# Side-chain changes in a minibinder against bacterial thioredoxin

The target, bacterial thioredoxin: MADNMITLTDADFETQVLKSEKLTLVDFWAAWCGPCRALGVVLEDVAKTHEKQVKVGKMNVDEQPNTPAKYGVTTIPTLLLVKNGAVVDQIIGLVPKARIEEAIAKHA

The starting design, a 68-residue minibinder: GYKMVYVIYVRPSDDDPTTYRAFDAFDTLDKDGSKKLSKKNKRKLKKTVKKLKKKGIKFRIVLELVEQ

Predicted complex (target, then binder):
Amino acid sequence: MADNMITLTDADFETQVLKSEKLTLVDFWAAWCGPCRALGVVLEDVAKTHEKQVKVGKMNVDEQPNTPAKYGVTTIPTLLLVKNGAVVDQIIGLVPKARIEEAIAKHA
Amino acid sequence: GYKMVYVIYVRPSDDDPTTYRAFDAFDTLDKDGSKKLSKKNKRKLKKTVKKLKKKGIKFRIVLELVEQ
């Protein structure tokens, strides 16, 4: 796992995401989900190239049931953008890096 | 080209969360990169999800890219 991506759990979501002042990208994924794994590779690059603007975390929906339910995440992969404790954007499905960069630029 | 498809995966056993398998699939509108479902397919997806919930069957929805 890349040093600039974090693994999120239901237990640490508040501290790591909601209390963060930095824009946080939350990737909801599952191990058996092919497009989820592909998005993860794109996000590794985003996390490295946009380290100053964003924090990138991943949440496995099979291991962490509460946060996906709380935020209505029913389709994977889903990328939530969170800033100052609020969801400011969402991207559903596998997308090119440029789409993610556009969302970062809008909200960072 | 590619189109996006919503695929419902079900988990036949609570003992192994990695045993999700494809149960049903719903094509998006025939437009480049569309994530939108027709009214018919939106209704069908909702109906299928309702049935799975009623039966207590665990499921996930995946938005997939499918080569045409």

The site took in the target's W32, C33 and P35, its loop residues V61 and D62, the T74–P77 loop, and the stretch from I91 to V95. The binder lay with its third strand along the target's I76, paired backbone to backbone. All structures and outcomes here came from computation, and none was confirmed by experiment. Each round started from the best design so far, the baseline, and was compared with it.

## The rim and the W32 side

Round 1 made M4->Y in the binder's first strand, where methionine had only grazed the target's L94. The variant was predicted to bind more tightly and became the baseline. Y4 formed a hydrogen bond to the L94 backbone, presumably because the long, rigid ring delivered a hydroxyl where methionine had no donor to offer.

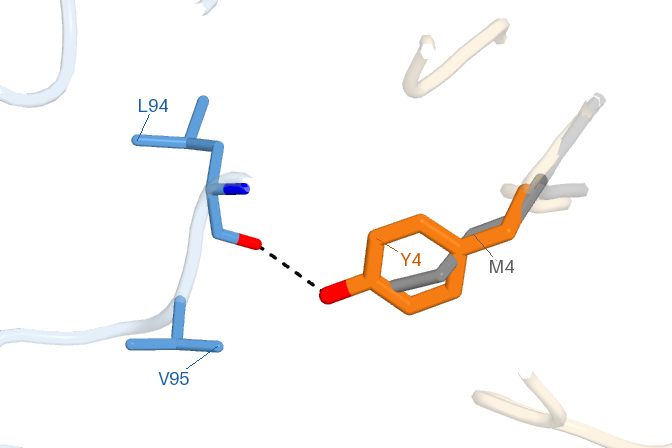
M4->Y near the target's L94 and V95, with the old side chain gray, the new one orange and target residues blue. The close-ups each come from a single predicted structure, whose polar contacts are dashed; only those that persist from model to model count as bonds in the text.

Round 2 tried R60->K in the third strand. Arginine had lain against the target's W32 and V61, hydrogen-bonded to the V61 backbone and formed a salt bridge with D62. Predicted recognition was far poorer, so R60 stayed. Lysine kept the packing but lost both polar links. Positive charge alone was evidently insufficient, and the broad guanidinium group was probably needed to reach both partners.

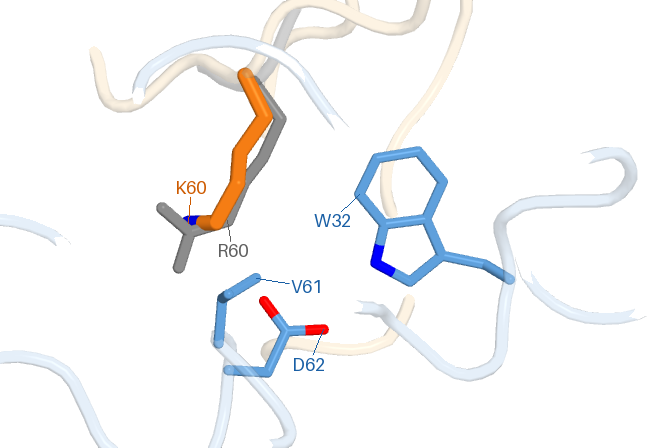
R60->K beside the target's W32, V61 and D62.

Round 3 introduced D30->R at a binder loop position with no lasting target contact. Modelled binding held about steady, and the change was not kept. Arginine found no partner either, which likely explains why reversing the charge mattered so little.

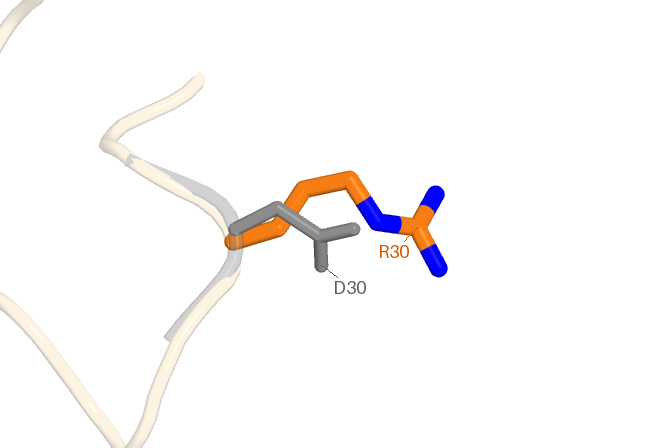
D30->R, with no target residue near enough to draw.

## The paired strand

Round 4 made L63->H. The binder's leucine had paired its backbone with the target's I76 and rested its side chain on I92 and G93. The change appeared to impair predicted binding severely and was dropped. No reliable complex emerged, so there were no new contacts to read, but a polar ring plausibly suited this nonpolar patch poorly.

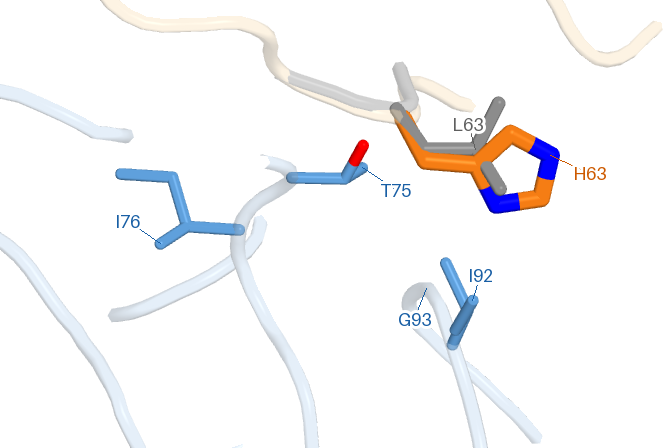
L63->H among the target's T75, I76, I92 and G93.

Round 5 combined R60->L with I61->W. The binder's R60 had engaged the target's W32, V61 and D62, while its I61 touched T75 and paired with the I76 backbone. The pair was a large computed downgrade and was discarded. The binder had no trustworthy placement. Leucine could not supply arginine's polar bonds and tryptophan may have crowded the strand, but the two effects could not be separated.

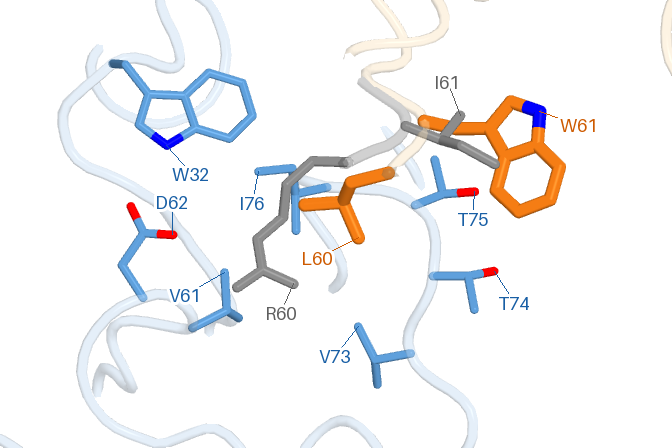
R60->L and I61->W near the target's W32, V61, D62, T75 and I76.

Round 6 joined I61->F and L63->I, at the binder positions that paired with the target's I76 and sat on T75 and on I92 and G93, respectively. This variant was predicted to bind more loosely and was set aside. Backbone pairing survived, and F61 added contact with the target's T74, while I63 kept I92 but exchanged G93 for T75. Shape therefore seemed to matter even among hydrophobic residues, though either change could have been responsible.

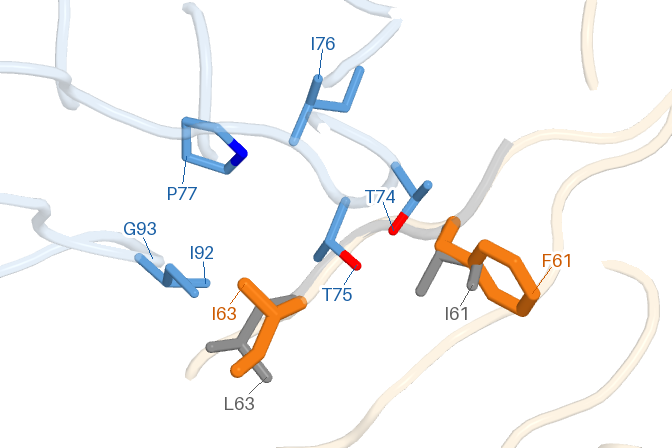
I61->F and L63->I against the target's T74–P77 loop, I92 and G93.

Round 7 tested L63->R, again replacing the leucine that covered the target's I92 and G93. Modelled recognition was much poorer, and leucine remained. As with histidine, the complex could not be modelled with confidence, consistent with a patch that disfavored polar or charged groups.

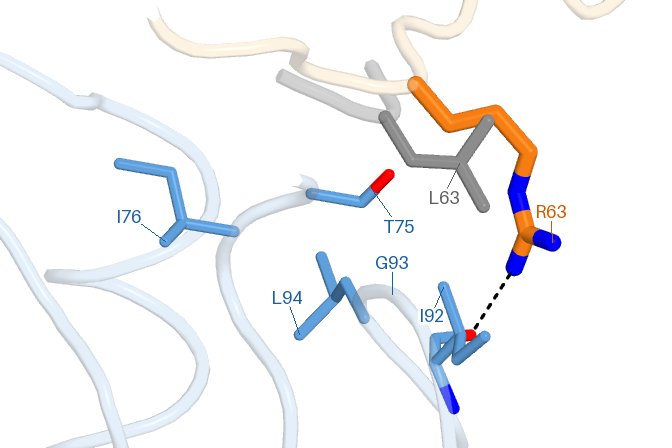
L63->R near the target's T75, I76 and I92–L94.

## Around the target's I92 and L94

Round 8 introduced K35->A in a binder loop, removing a lysine that hydrogen-bonded to the target's I92 backbone. Predicted binding was essentially unchanged, and the baseline kept lysine. Alanine made no stable contact, suggesting that this hydrogen bond was worth little on balance.

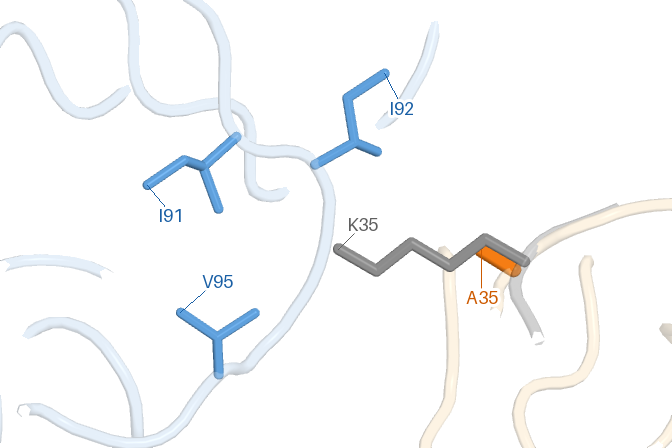
K35->A beside the target's I91, I92 and V95.

Round 9 made L65->K farther along the binder's third strand, where leucine only brushed the target's L94. This appeared to impair modelled binding greatly and was not kept. Lysine actually lay more fully against L94, so lost contact was no explanation. A charge beside that hydrophobic side chain may have been costly.

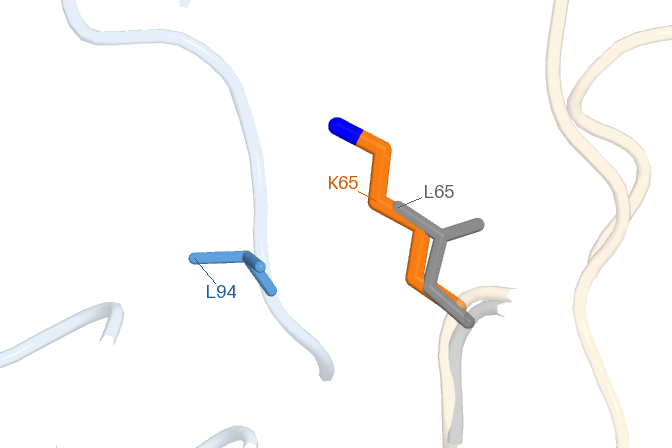
L65->K next to the target's L94.

## The center and the outlying positions

Round 10 tried V62->Y. The binder's valine had nestled among the target's W32, C33, P35 and I76. The change was a major predicted downgrade, and valine stayed. No convincing bound arrangement was found, most likely because a space that fitted valine could not take an aromatic ring.

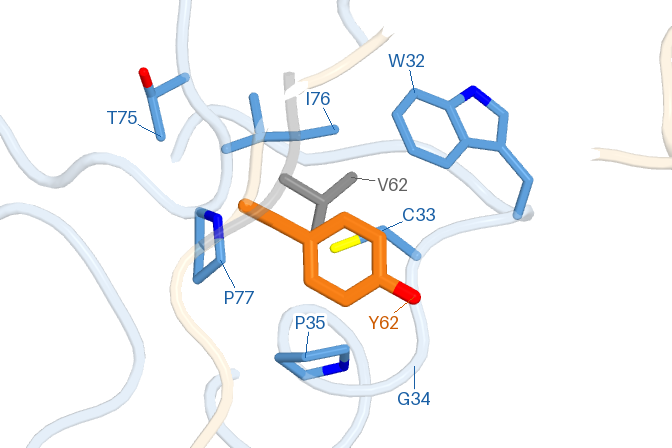
V62->Y amid the target's W32, C33, P35 and I76.

Round 11 combined K36->E in a binder loop with K42->L in its first helix. Neither lysine had touched the target consistently. The variant was predicted to bind more tightly, and both changes entered the baseline alongside Y4. Neither new residue engaged the target, so contacts did not explain the gain. Lower positive charge or leucine's preference for helices might have helped, but neither change was tested alone.

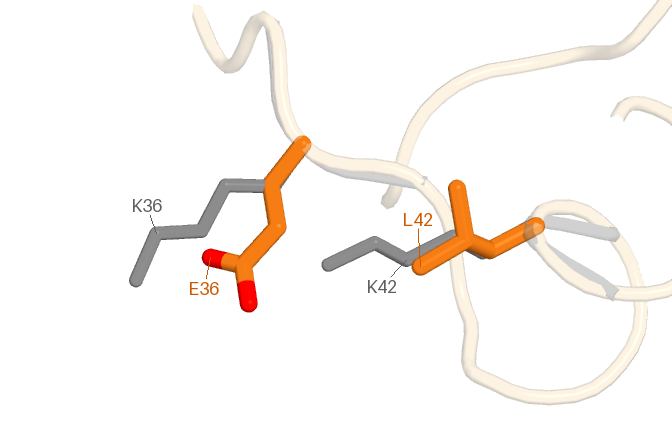
K36->E and K42->L, with no target residue close enough to show.

## The residues flanking the strand

Round 12 paired Y9->H with L63->S. The binder's Y9 had leaned on the target's W32, and its L63 on I92 and G93. Computed recognition was far poorer, and neither change was kept. H9 still touched W32, S63 still paired with I76, and the binder's I61 even gained a backbone hydrogen bond to the target's T74. Serine, however, left I92 and G93 uncovered, a plausible cause that could not be disentangled from the histidine change.

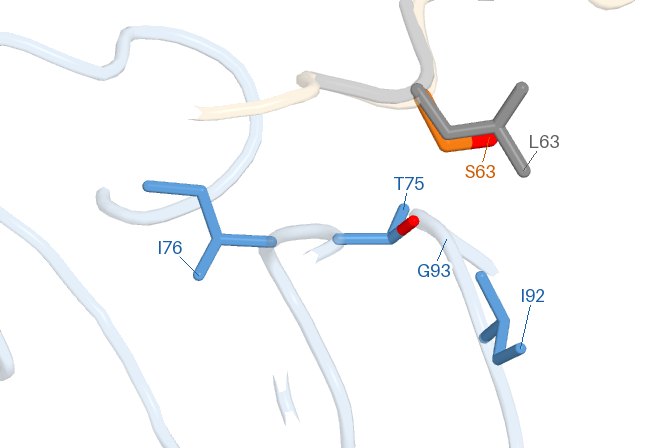
L63->S near the target's T75, I76, I92 and G93.

Round 13 introduced K35->E, replacing the binder lysine bonded to the target's I92 backbone. Predicted binding declined sharply, so K35 remained. Glutamate made no persistent contact, but neither had alanine, which was tolerated in the earlier baseline. The lost bond alone therefore could not account for the result. A negative charge may have been unwelcome near the backbone carbonyl, or beside the binder's newly acquired E36.

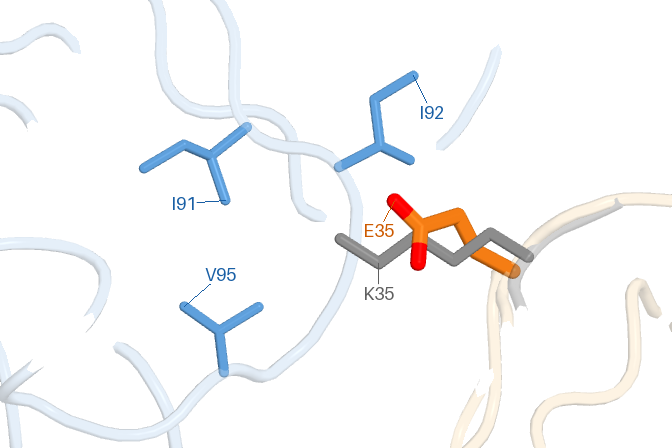
K35->E beside the target's I91, I92 and V95.

Round 14 made Y6->G in the binder's first strand, removing a ring that rested on the target's T75. It appeared to impair computed binding severely and was dropped. The binding mode became uncertain. Glycine gave up the packing and may also have loosened the binder's own sheet.

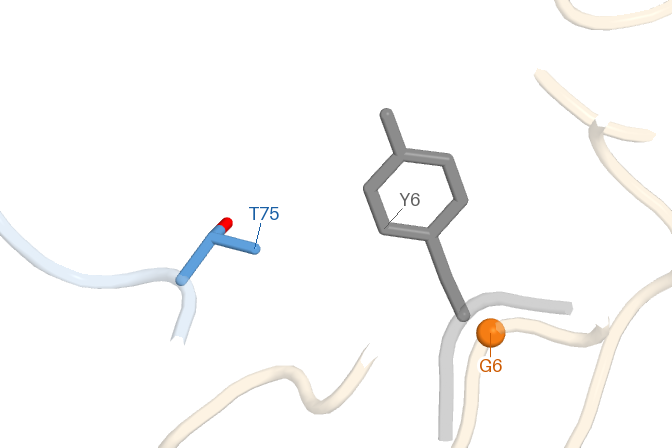
Y6->G next to the target's T75.

Round 15 tested L65->Y at the binder position that lightly touched the target's L94. This was a plain downgrade in the prediction, though milder than lysine had been, and leucine stayed. Tyrosine made no lasting target contact. With one replacement gaining contact and the other losing it, the preference for leucine may have reflected the binder's own structure as much as the interface.

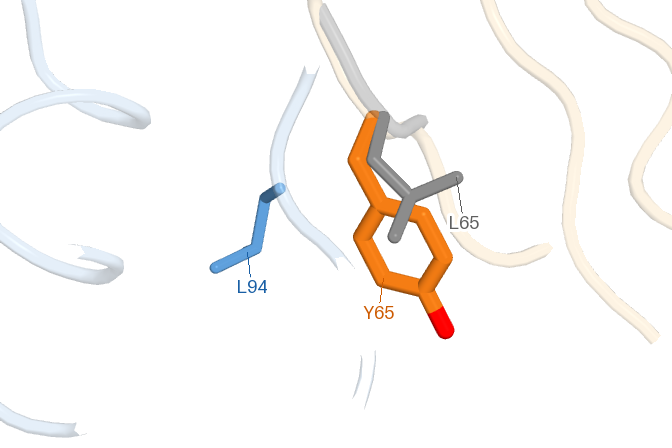
L65->Y near the target's L94.

## Across the two ends of the site

Round 16 combined Y4->T with R60->K. The binder's Y4 had bonded to the target's L94 backbone, and its R60 had engaged W32, V61 and D62. The variant was expected to bind far more loosely and was discarded. It gave no dependable complex. Threonine was probably too short to reach L94, but R60->K had been very costly alone, so threonine's share was unclear.

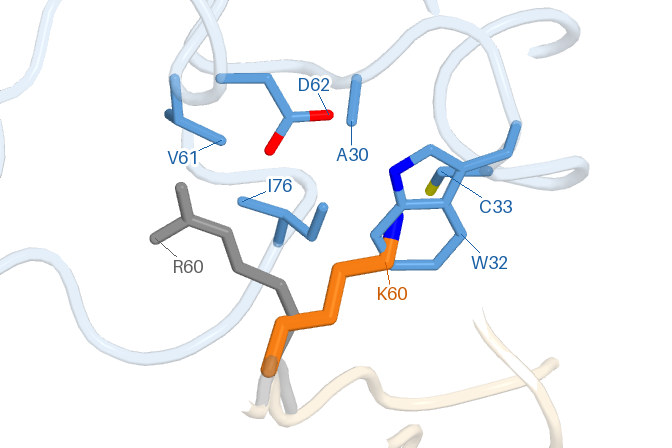
R60->K, with the variant laid onto the earlier design's pose, near the target's W32, V61 and D62.

Round 17 joined R60->Q and L63->F, replacing the arginine tied to the target's V61 and D62 and the leucine on I92 and G93. Predicted recognition was much poorer, and the baseline stood. Q60 kept the packing on W32 and V61 without the polar links, while F63 kept I76 and I92 but lost G93. The binder's Y20 now touched and hydrogen-bonded to the target's D62, and its Y4 lost the bond to L94. The new Y20 contacts apparently could not offset these combined losses.

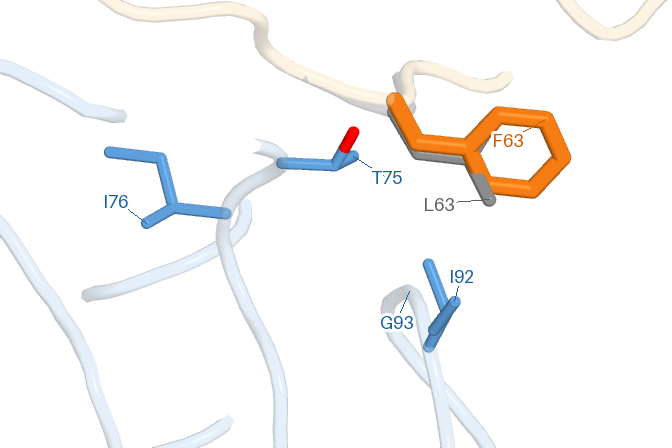
L63->F among the target's T75, I76, I92 and G93.

Round 18 introduced K35->H with V62->I. The lysine had bonded to the target's I92 backbone, and the valine had sat among W32, C33, P35 and I76. Modelled binding declined steeply, and neither change was kept. The binder shifted, with H35 touching the target's L94 and I62 losing P35. Its Y4 traded the L94 hydrogen bond for packing on P35 and L94, and its S34 bonded to the target's R99. Meanwhile the binder's R60 came off W32 and its L63 off I92. An extra carbon in the central space could have displaced the strand, although histidine may have contributed.

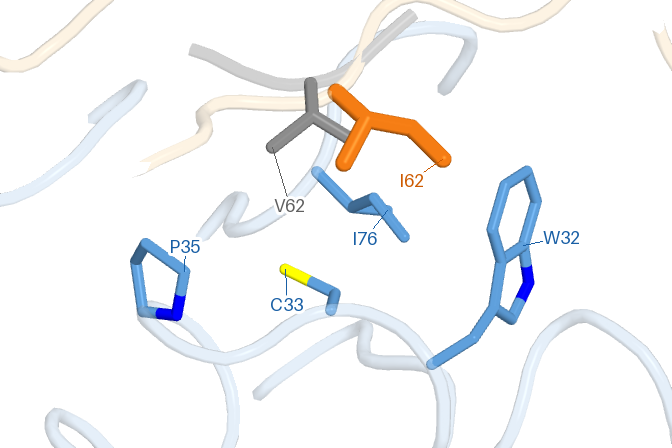
V62->I amid the target's W32, C33, P35 and I76.

## What this target wants from a binder

The best design was the round 11 baseline, carrying M4->Y, K36->E and K42->L: GYKYVYVIYVRPSDDDPTTYRAFDAFDTLDKDGSKELSKKNLRKLKKTVKKLKKKGIKFRIVLELVEQ

Its modelled interface was confident, and it was predicted to bind far better than the starting design.

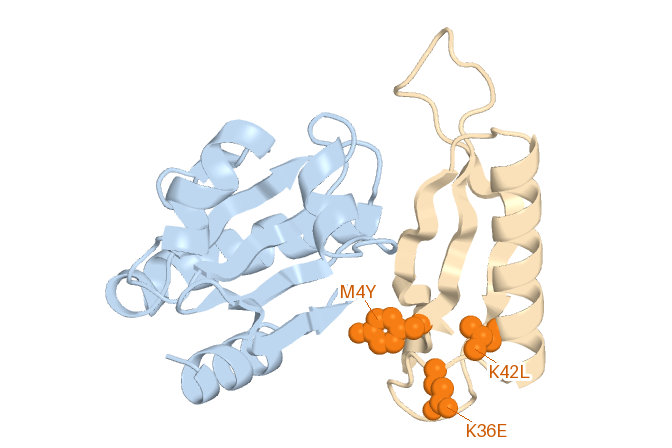
The whole final complex, with the target pale blue, the binder pale orange and the side chains that differ from the start as orange spheres.

The predictions favored a binder strand paired with the target's I76 through positions 61 and 63, with closely fitted side chains. They preferred arginine at 60 for the target's V61 backbone and D62, a compact valine at 62 among W32, C33, P35 and I76, and leucine at 63 over I92 and G93. Isoleucine remained at 61, though its replacements were only tested with other changes.

Around that strand, the favored binder had tyrosine at 4 bonding to the target's L94 backbone, tyrosine at 6 on T75, and leucine at 65. Its Y9 and Y20 lay on the target's W32 and its E64 on P35, although none was tested alone. E36 and L42 were favored as a pair, for reasons the contacts did not reveal.

The predictions argued against lysine at binder position 60, a bulky ring at 62, polar or charged side chains at 63, glycine at 6, glutamate at 35, and lysine or tyrosine at 65.